A binder for this site has to cover exposed methionine, tryptophan and isoleucine side chains while accommodating the charged residues around them. The surface is formed by helices and loops of a DUF4219 domain-containing protein from Araneus ventricosus, and the binder is a nanobody. All structures and binding outcomes here are computed, not measured.

Target sequence: MEVNSSIPVLTQNNWNTWKRDMQVLLMHYGCWQFIIKTEPVDPDVGSTYKEKYDFQLRKDRTPTLIYTNISSELKSLISDTTDGAVAWKILKNHFEAMTREHG

Starting nanobody: QVQLQESGGGLVQPGGSLRLSCAASGSDISTYEVGWYRQAPGKQREPVAISFEGGRIAYAEPVKGRFTISRDNAQNKVYLQMNSLKPEDTAVYYCWLWDDDDDEQSWGQGTQVTVSS

Here is the predicted structure of the unmutated complex.
Amino acid sequence: MEVNSSIPVLTQNNWNTWKRDMQVLLMHYGCWQFIIKTEPVDPDVGSTYKEKYDFQLRKDRTPTLIYTNISSELKSLISDTTDGAVAWKILKNHFEAMTREHG
Amino acid sequence: QVQLQESGGGLVQPGGSLRLSCAASGSDISTYEVGWYRQAPGKQREPVAISFEGGRIAYAEPVKGRFTISRDNAQNKVYLQMNSLKPEDTAVYYCWLWDDDDDEQSWGQGTQVTVSS
Repeated sequence: MEVNSSIPVLTQNNWNTWKRDMQVLLMHYGCWQFIIKTEPVDPDVGSTYKEKYDFQLRKDRTPTLIYTNISSELKSLISDTTDGAVAWKILKNHFEAMTREHG
Repeated sequence: QVQLQESGGGLVQPGGSLRLSCAASGSDISTYEVGWYRQAPGKQREPVAISFEGGRIAYAEPVKGRFTISRDNAQNKVYLQMNSLKPEDTAVYYCWLWDDDDDEQSWGQGTQVTVSS
């Protein structure tokens, strides 16, 4: 897995660029599926033990990837969550609510 | 409402190629994130390739270097060129569109890709 590309750390001024870079990073690690929940959400009965284990690892890694790529002033927004989709929505609402207020 | 129609699936030998097409109607895809997911029998649906709004493209690791997503905004179509196909790529492939602002997803009915000798 090639992971030598870094993305900018999320600050107050780079949401749109960071969002797109993070989407690519999450796809690279097989984690994007944990941001946009699809049906079914969990591995099916046909999945092997290895596939189920790999799924859970990527699910747990997803919020970690988000958390480690945001500035320290923003980390408090998502410090209480262990779910990547929840973390993503908190950040999205934070930055995109400011857009709605400014019109 | 956006409607999505896939085509181009079929049976192919390992190492072969296929090109999937997705025609969108009901809305202009240029303002959406669009892509392809796949689902093998008994497995969960997983993302394969996404063309994000603004032109950034991402691939799932197992297909990187072998698959290429593209879109034709003028014809309102999304494509997936699949090269060097492996038995592991056998799945129903779904065209997918996501409105990030409304958190709404649209799906096609799917097209079967089978890679077998």

Numbering is sequential along each chain, with no antibody scheme. Each variant is built on and compared with the reference, the best design so far, and its substitutions carry forward only if it becomes the new reference.

## Variant 1

What do Phe52Arg, Arg56His and Asp100Tyr do to the starting nanobody?

Prediction: Predicted affinity falls sharply, and no reliable binding pose emerges. In the reference, Phe52 rests against target Gln23 and Trp32, while Arg56 and Asp100 form salt bridges with target Asp21 and Lys92, respectively. Losing any of these could matter.

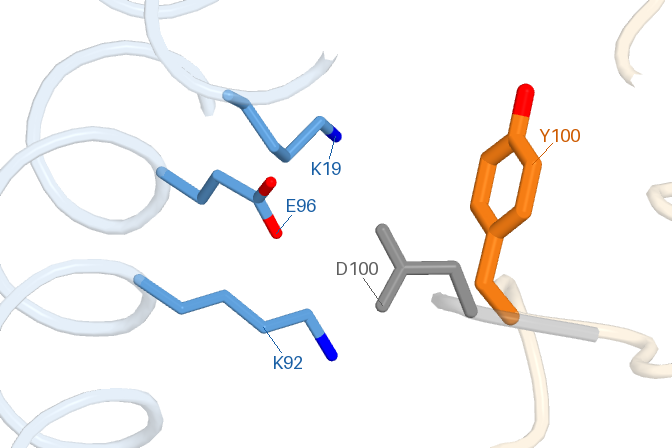
Asp100Tyr overlaid on the reference pose near target Lys19, Lys92 and Glu96, with the old side chain gray, the new one orange and target residues blue. In every panel, a dashed line is a polar contact in that particular model; the text counts only contacts that most of the models share.

## Variant 2

How do Glu53Ala, Arg56Ile and Ala58Ile fare in CDR2?

Prediction: The variant is far inferior by the score, with no convincing pose. Ile56 cannot keep the salt bridge to target Asp21, and Ile58 may crowd target Val24 and Met27, where alanine fits.

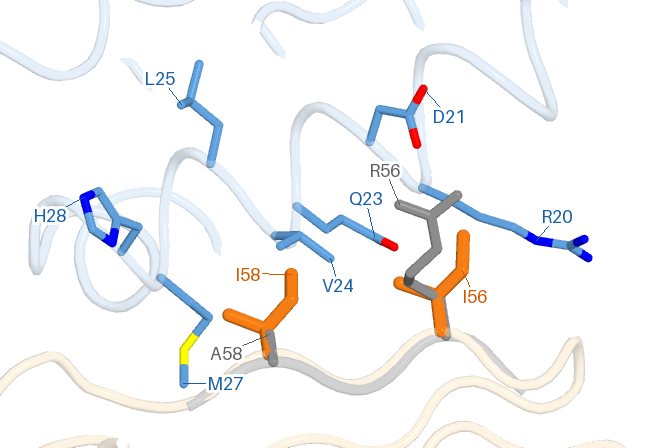
Arg56Ile and Ala58Ile overlaid on the reference pose near target Asp21, Val24 and Met27.

## Variant 3

What follows from Ile50Arg, Phe52Tyr, Tyr59Phe and Asp101Asn?

Prediction: Predicted affinity is much lower, and the pose is uncertain. Arg50 brings a charge where isoleucine meets target Met27 and Trp32, a plausible cost, although the other substitutions may contribute.

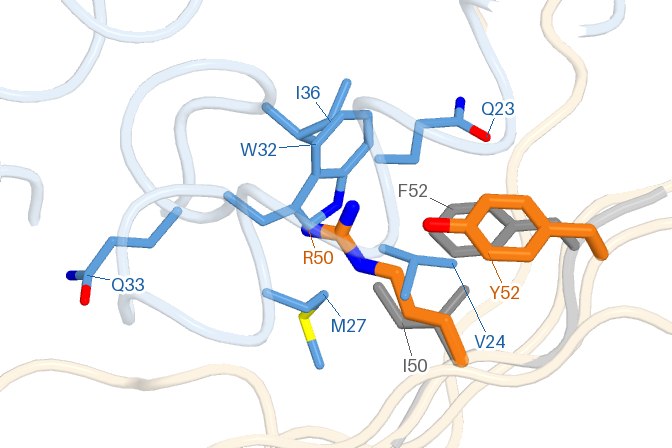
Ile50Arg and Phe52Tyr overlaid on the reference pose near target Gln23, Met27 and Trp32.

## Variant 4

What is the effect of Glu33Gln, Trp96Gln and Asp100Glu?

Prediction: Predicted affinity is about unchanged, so the reference stays. In CDR1, position 33 loses its hydrogen bond to target Gln23. In CDR3, position 96 remains marginal, while Glu100 trades a salt bridge with target Lys92 for one with Lys19 and hydrogen-bonds to target Trp88. Gains and losses may cancel.

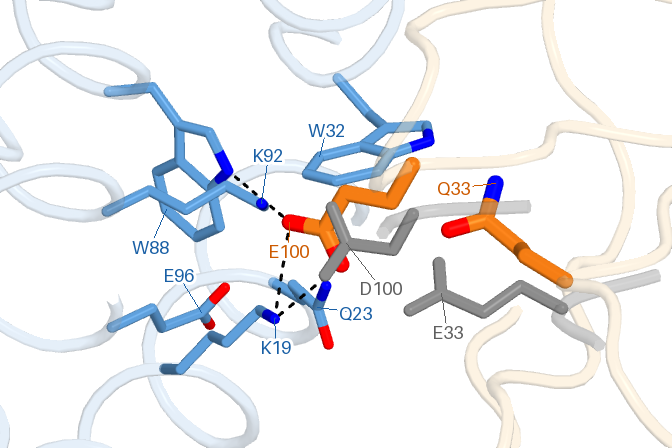
Asp100Glu and Glu33Gln with target Lys19, Gln23, Trp88 and Lys92.

## Variant 5

How does the nanobody respond to Phe52Trp, Glu53Leu, Ile57Val and Asp103Ile?

Prediction: Predicted affinity falls steeply, leaving no dependable pose. Ile103 cannot form aspartate's salt bridge with target Lys89, and Trp52 may be too bulky beside target Gln23 and Trp32.

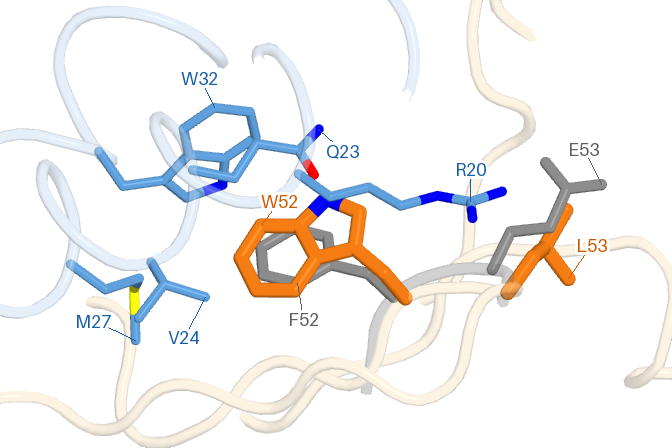
Phe52Trp and Glu53Leu overlaid on the reference pose near target Arg20, Gln23 and Trp32.

## Variant 6

What happens when Glu53Arg reverses a charge in CDR2?

Prediction: Predicted affinity rises greatly, and this becomes the reference. Position 53 keeps its backbone hydrogen bond to target Arg20, but now puts a like charge beside it. Target Trp32 gains contact with the binder's Pro47 and loses it with Phe52. These contacts do not readily explain the gain.

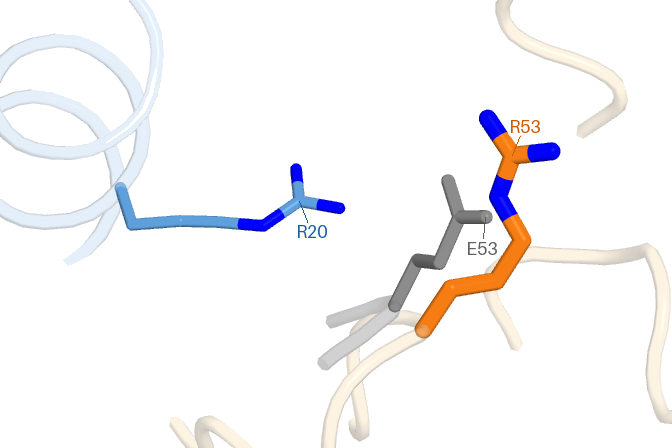
Glu53Arg beside target Arg20.

## Variant 7

What comes of Glu33Ser, Ala58Gly and Trp98Tyr?

Prediction: The variant is superior by the score and becomes the reference. Each smaller residue gives something up: Ser33 a salt bridge with target Arg20, Gly58 most contact with target Val24 and Met27, and Tyr98 contact with target Trp32, though it still meets Ile36. The binder's Phe52 shifts from target Arg20 onto Met27 and Trp32, and its Arg53 loses both the hydrogen bond and the like-charge approach to Arg20. Better seating of the phenyl ring may outweigh the losses.

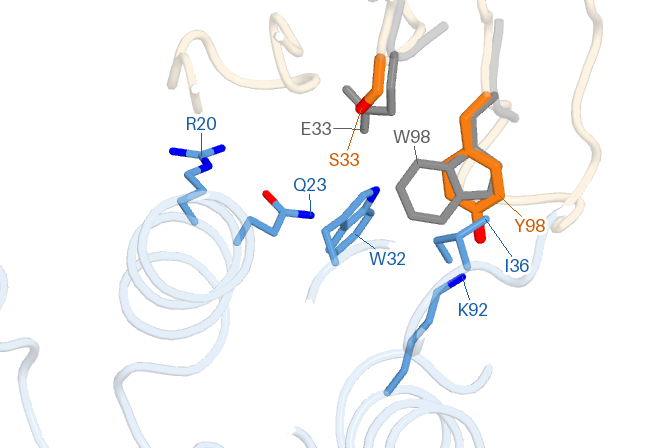
Trp98Tyr and Glu33Ser with target Arg20, Gln23, Trp32 and Ile36.

## Variant 8

How do Phe52Tyr, Gly54Leu, Gly58Ala and Asp100Asn compare with the reference?

Prediction: Predicted affinity is far lower, with no trustworthy pose. Asn100 lacks the charge that pairs with target Lys19 and Lys92, and Tyr52 brings a hydroxyl to a largely nonpolar patch. Either could contribute.

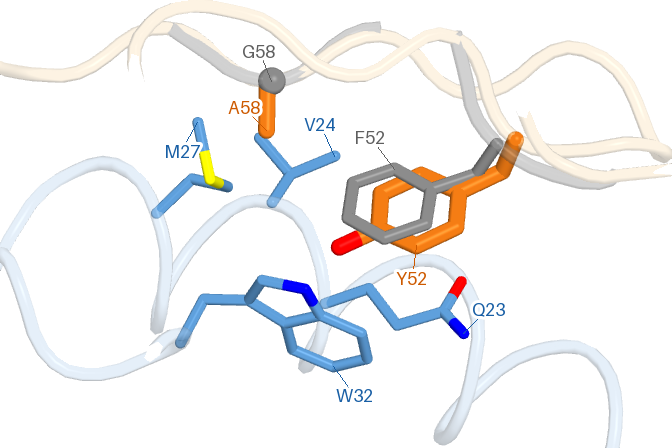
Phe52Tyr and Gly58Ala overlaid on the reference pose near target Gln23, Val24, Met27 and Trp32.

## Variant 9

What does Phe52His do alone?

Prediction: Predicted affinity falls sharply, and the complex cannot be modelled confidently. Phenylalanine lies against target Gln23, Met27 and Trp32, and a smaller, more polar ring probably covers them poorly.

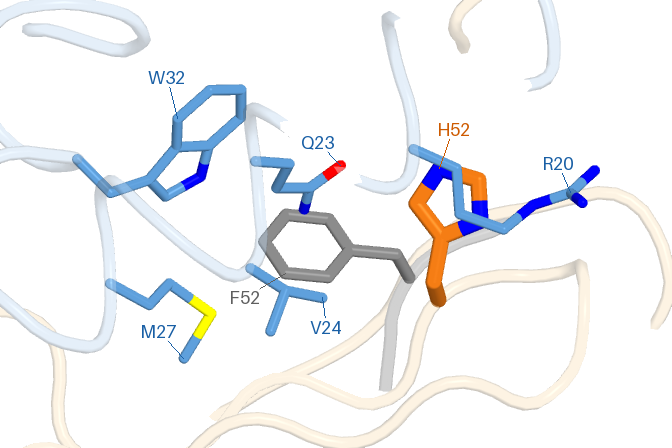
Phe52His with target Gln23, Met27 and Trp32.

## Variant 10

What results from Phe52Leu, Arg56Ser, Gly58Arg and Tyr98Glu?

Prediction: This combination is far inferior by the score and has no reliable pose. It removes aromatic rings from target Trp32 and Ile36, along with the salt bridge to target Asp21, so the cause cannot be isolated.

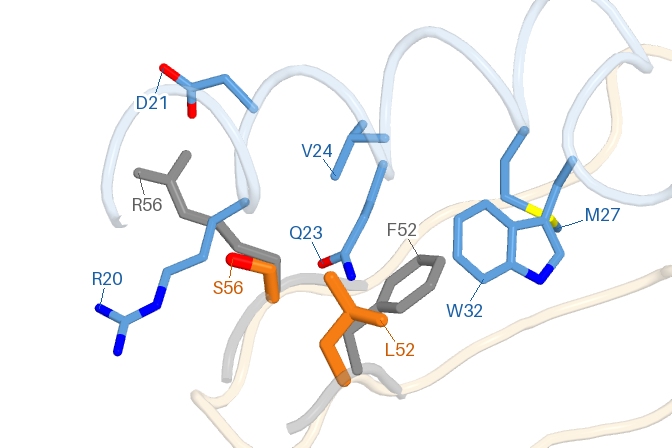
Phe52Leu and Arg56Ser overlaid on the reference pose near target Asp21, Met27 and Trp32.

## Variant 11

Where do Arg56Thr, Ile57Leu, Asp100Glu and Glu104Ile lead?

Prediction: Predicted affinity is higher, and all four enter the reference. Thr56 still touches target Arg20 but gives up Asp21 and Val24. Glu100 keeps the salt bridge to target Lys19 and the backbone hydrogen bond to target Lys92, and now lies against Lys92 instead of pairing with its charge. Leu57 only grazes target Val24, and position 104 has no steady contact before or after. No single substitution can take the credit.

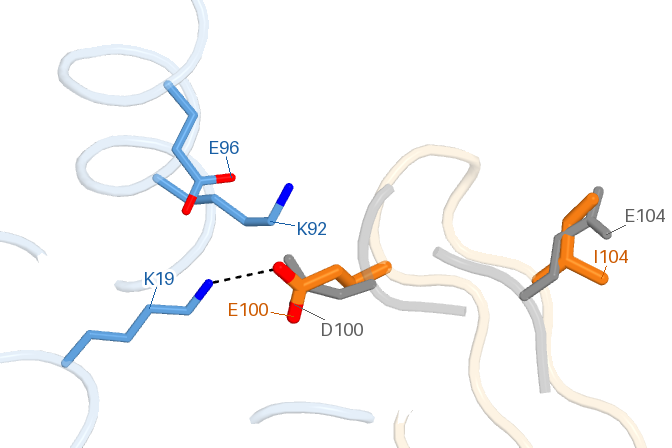
Asp100Glu and Glu104Ile, shown with target Lys19, Lys92 and Glu96.

## Variant 12

How does Ile50Tyr fare in CDR2?

Prediction: Predicted affinity is much lower. Tyrosine still meets target Met27 and Trp32, but the binder's Pro47 loses Trp32, and its Gln105 moves a hydrogen bond from the backbone of target Lys37 to that of Ile36. The larger ring may displace neighboring contacts.

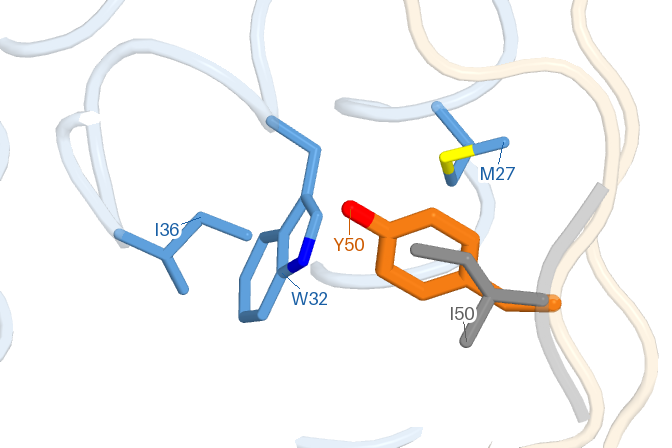
Ile50Tyr with target Met27, Trp32 and Ile36.

## Variant 13

What happens when Thr56Val swaps a hydroxyl for a methyl group?

Prediction: The two designs are about level by the score, and Thr56 stays. Both side chains rest against target Arg20, suggesting that the hydroxyl adds little.

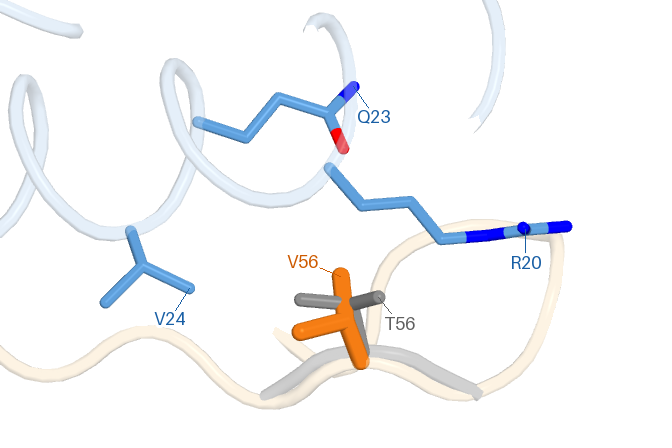
Thr56Val with target Arg20, Gln23 and Val24.

## Variant 14

What do Thr56Trp, Tyr59Phe and Tyr98Met do together?

Prediction: Predicted affinity falls steeply, without a credible pose. Trp56 may crowd target Arg20, and Met98 removes the ring next to target Ile36. The replaced Tyr59 only brushes target Met27 and His28.

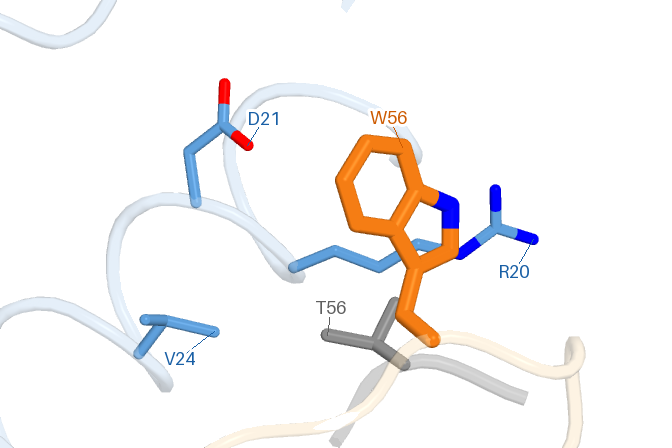
Thr56Trp with target Arg20, Asp21 and Val24.

## Variant 15

What follows from Ile50Pro, Phe52Asp and Tyr59Arg?

Prediction: The variant is far inferior by the score, and its placement is uncertain. Both CDR2 side chains covering target Met27 and Trp32 are replaced, and proline may also distort the binder's strand.

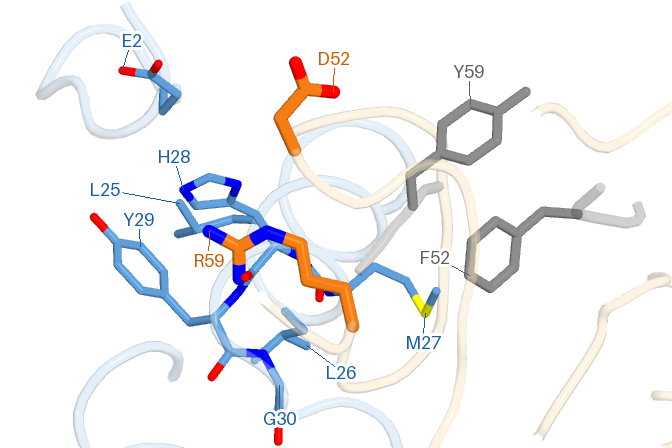
Phe52Asp and Tyr59Arg overlaid on the reference pose, with target Met27, His28 and Tyr29.

## Variant 16

What is the effect of Leu57Arg, Glu100Asp, Asp103Val and Gln105Ser?

Prediction: Predicted affinity is far lower, with no dependable pose. Val103 cannot pair with target Lys89, and Ser105 may be too short to reach target Ile36 and Lys37. Asp100 is a less likely cause, since earlier references carry it.

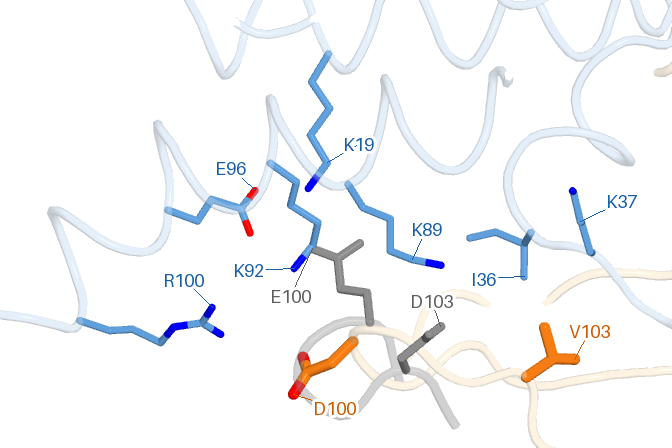
Glu100Asp and Asp103Val overlaid on the reference pose near target Lys19, Lys89 and Lys92.

## Variant 17

How does Phe52Leu fare by itself?

Prediction: Predicted affinity falls greatly. Leucine touches target Arg20 and Gln23 but leaves Met27 and Trp32. The binder's Ile50 also loses target Trp32, and its Glu100 no longer lies against target Lys92. Hydrophobicity alone seems insufficient without the ring's size and shape.

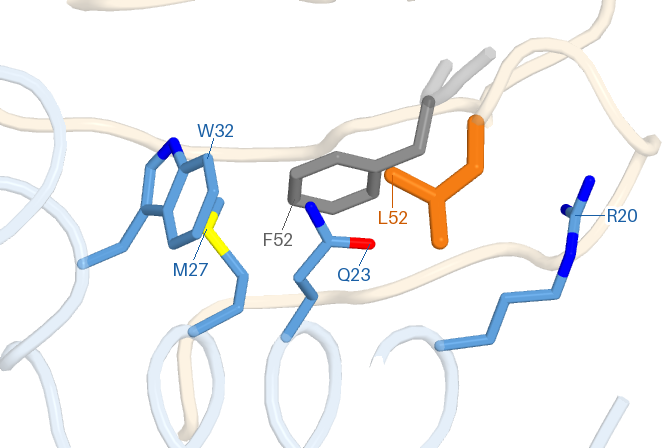
Phe52Leu with target Arg20, Gln23, Met27 and Trp32.

## Variant 18

What comes of Phe52Val, Leu57Met, Tyr98Leu and Gln105Arg?

Prediction: By the score it is far inferior, and no convincing pose appears. Val52 probably cannot span target Gln23, Met27 and Trp32, and two binder side chains that meet target Ile36 change as well.

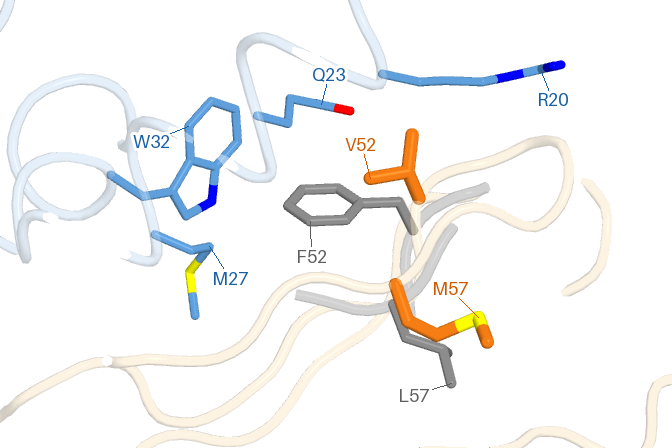
Phe52Val and Leu57Met with target Arg20, Gln23, Met27 and Trp32.

## Variant 19

What happens when Asp101Asn removes a charge from CDR3?

Prediction: Predicted affinity is much lower, and the pose becomes unreliable. Asp101 sits near the like charge of target Glu96 but forms a salt bridge with target Arg100. That attraction appears to matter more than the repulsion.

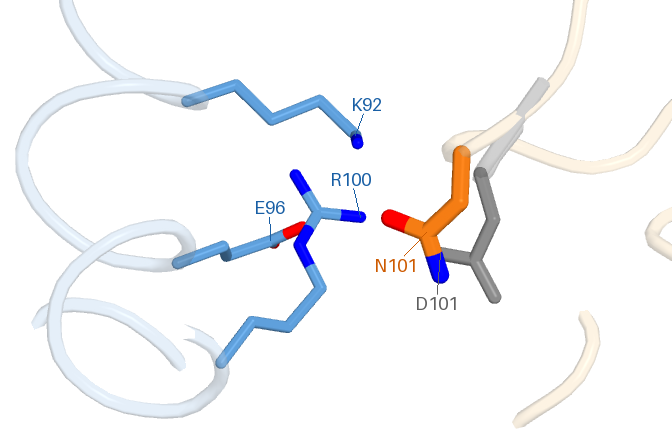
Asp101Asn overlaid on the reference pose near target Lys92, Glu96 and Arg100.

## The design and its interface

Variant 11 is the best overall, with predicted affinity far higher than at the start and a confidently modelled interface. It carries Glu33Ser, Glu53Arg, Arg56Thr, Ile57Leu, Ala58Gly, Trp98Tyr, Asp100Glu and Glu104Ile.

Final nanobody: QVQLQESGGGLVQPGGSLRLSCAASGSDISTYSVGWYRQAPGKQREPVAISFRGGTLGYAEPVKGRFTISRDNAQNKVYLQMNSLKPEDTAVYYCWLYDEDDDIQSWGQGTQVTVSS

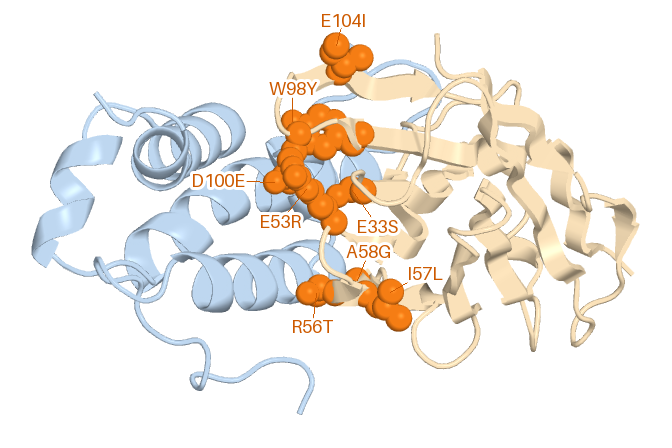
The whole complex, with the target pale blue, the binder pale orange and side chains that differ from the start as orange spheres.

The predictions favor a closely fitted nonpolar center, with the binder's Pro47, Ile50 and Phe52 covering target Met27 and Trp32. Alongside it, binder Trp96, Tyr98 and Gln105 meet target Ile36, while framework Tyr37 and Trp107 meet target Thr38. They also favor acidic CDR3 residues at 100, 101 and 103, paired with target Lys19, Arg100 and Lys89, although only 101 is tested alone. Arginine is preferred to glutamate at binder position 53 for unclear reasons, and threonine and valine serve about equally at 56.

The binder changes to avoid, on these predictions, are enlarging Ile50 to tyrosine, neutralizing Asp101 and replacing Phe52. Every variant lacking that phenylalanine is far inferior by the score, including those in which histidine or leucine is the only change.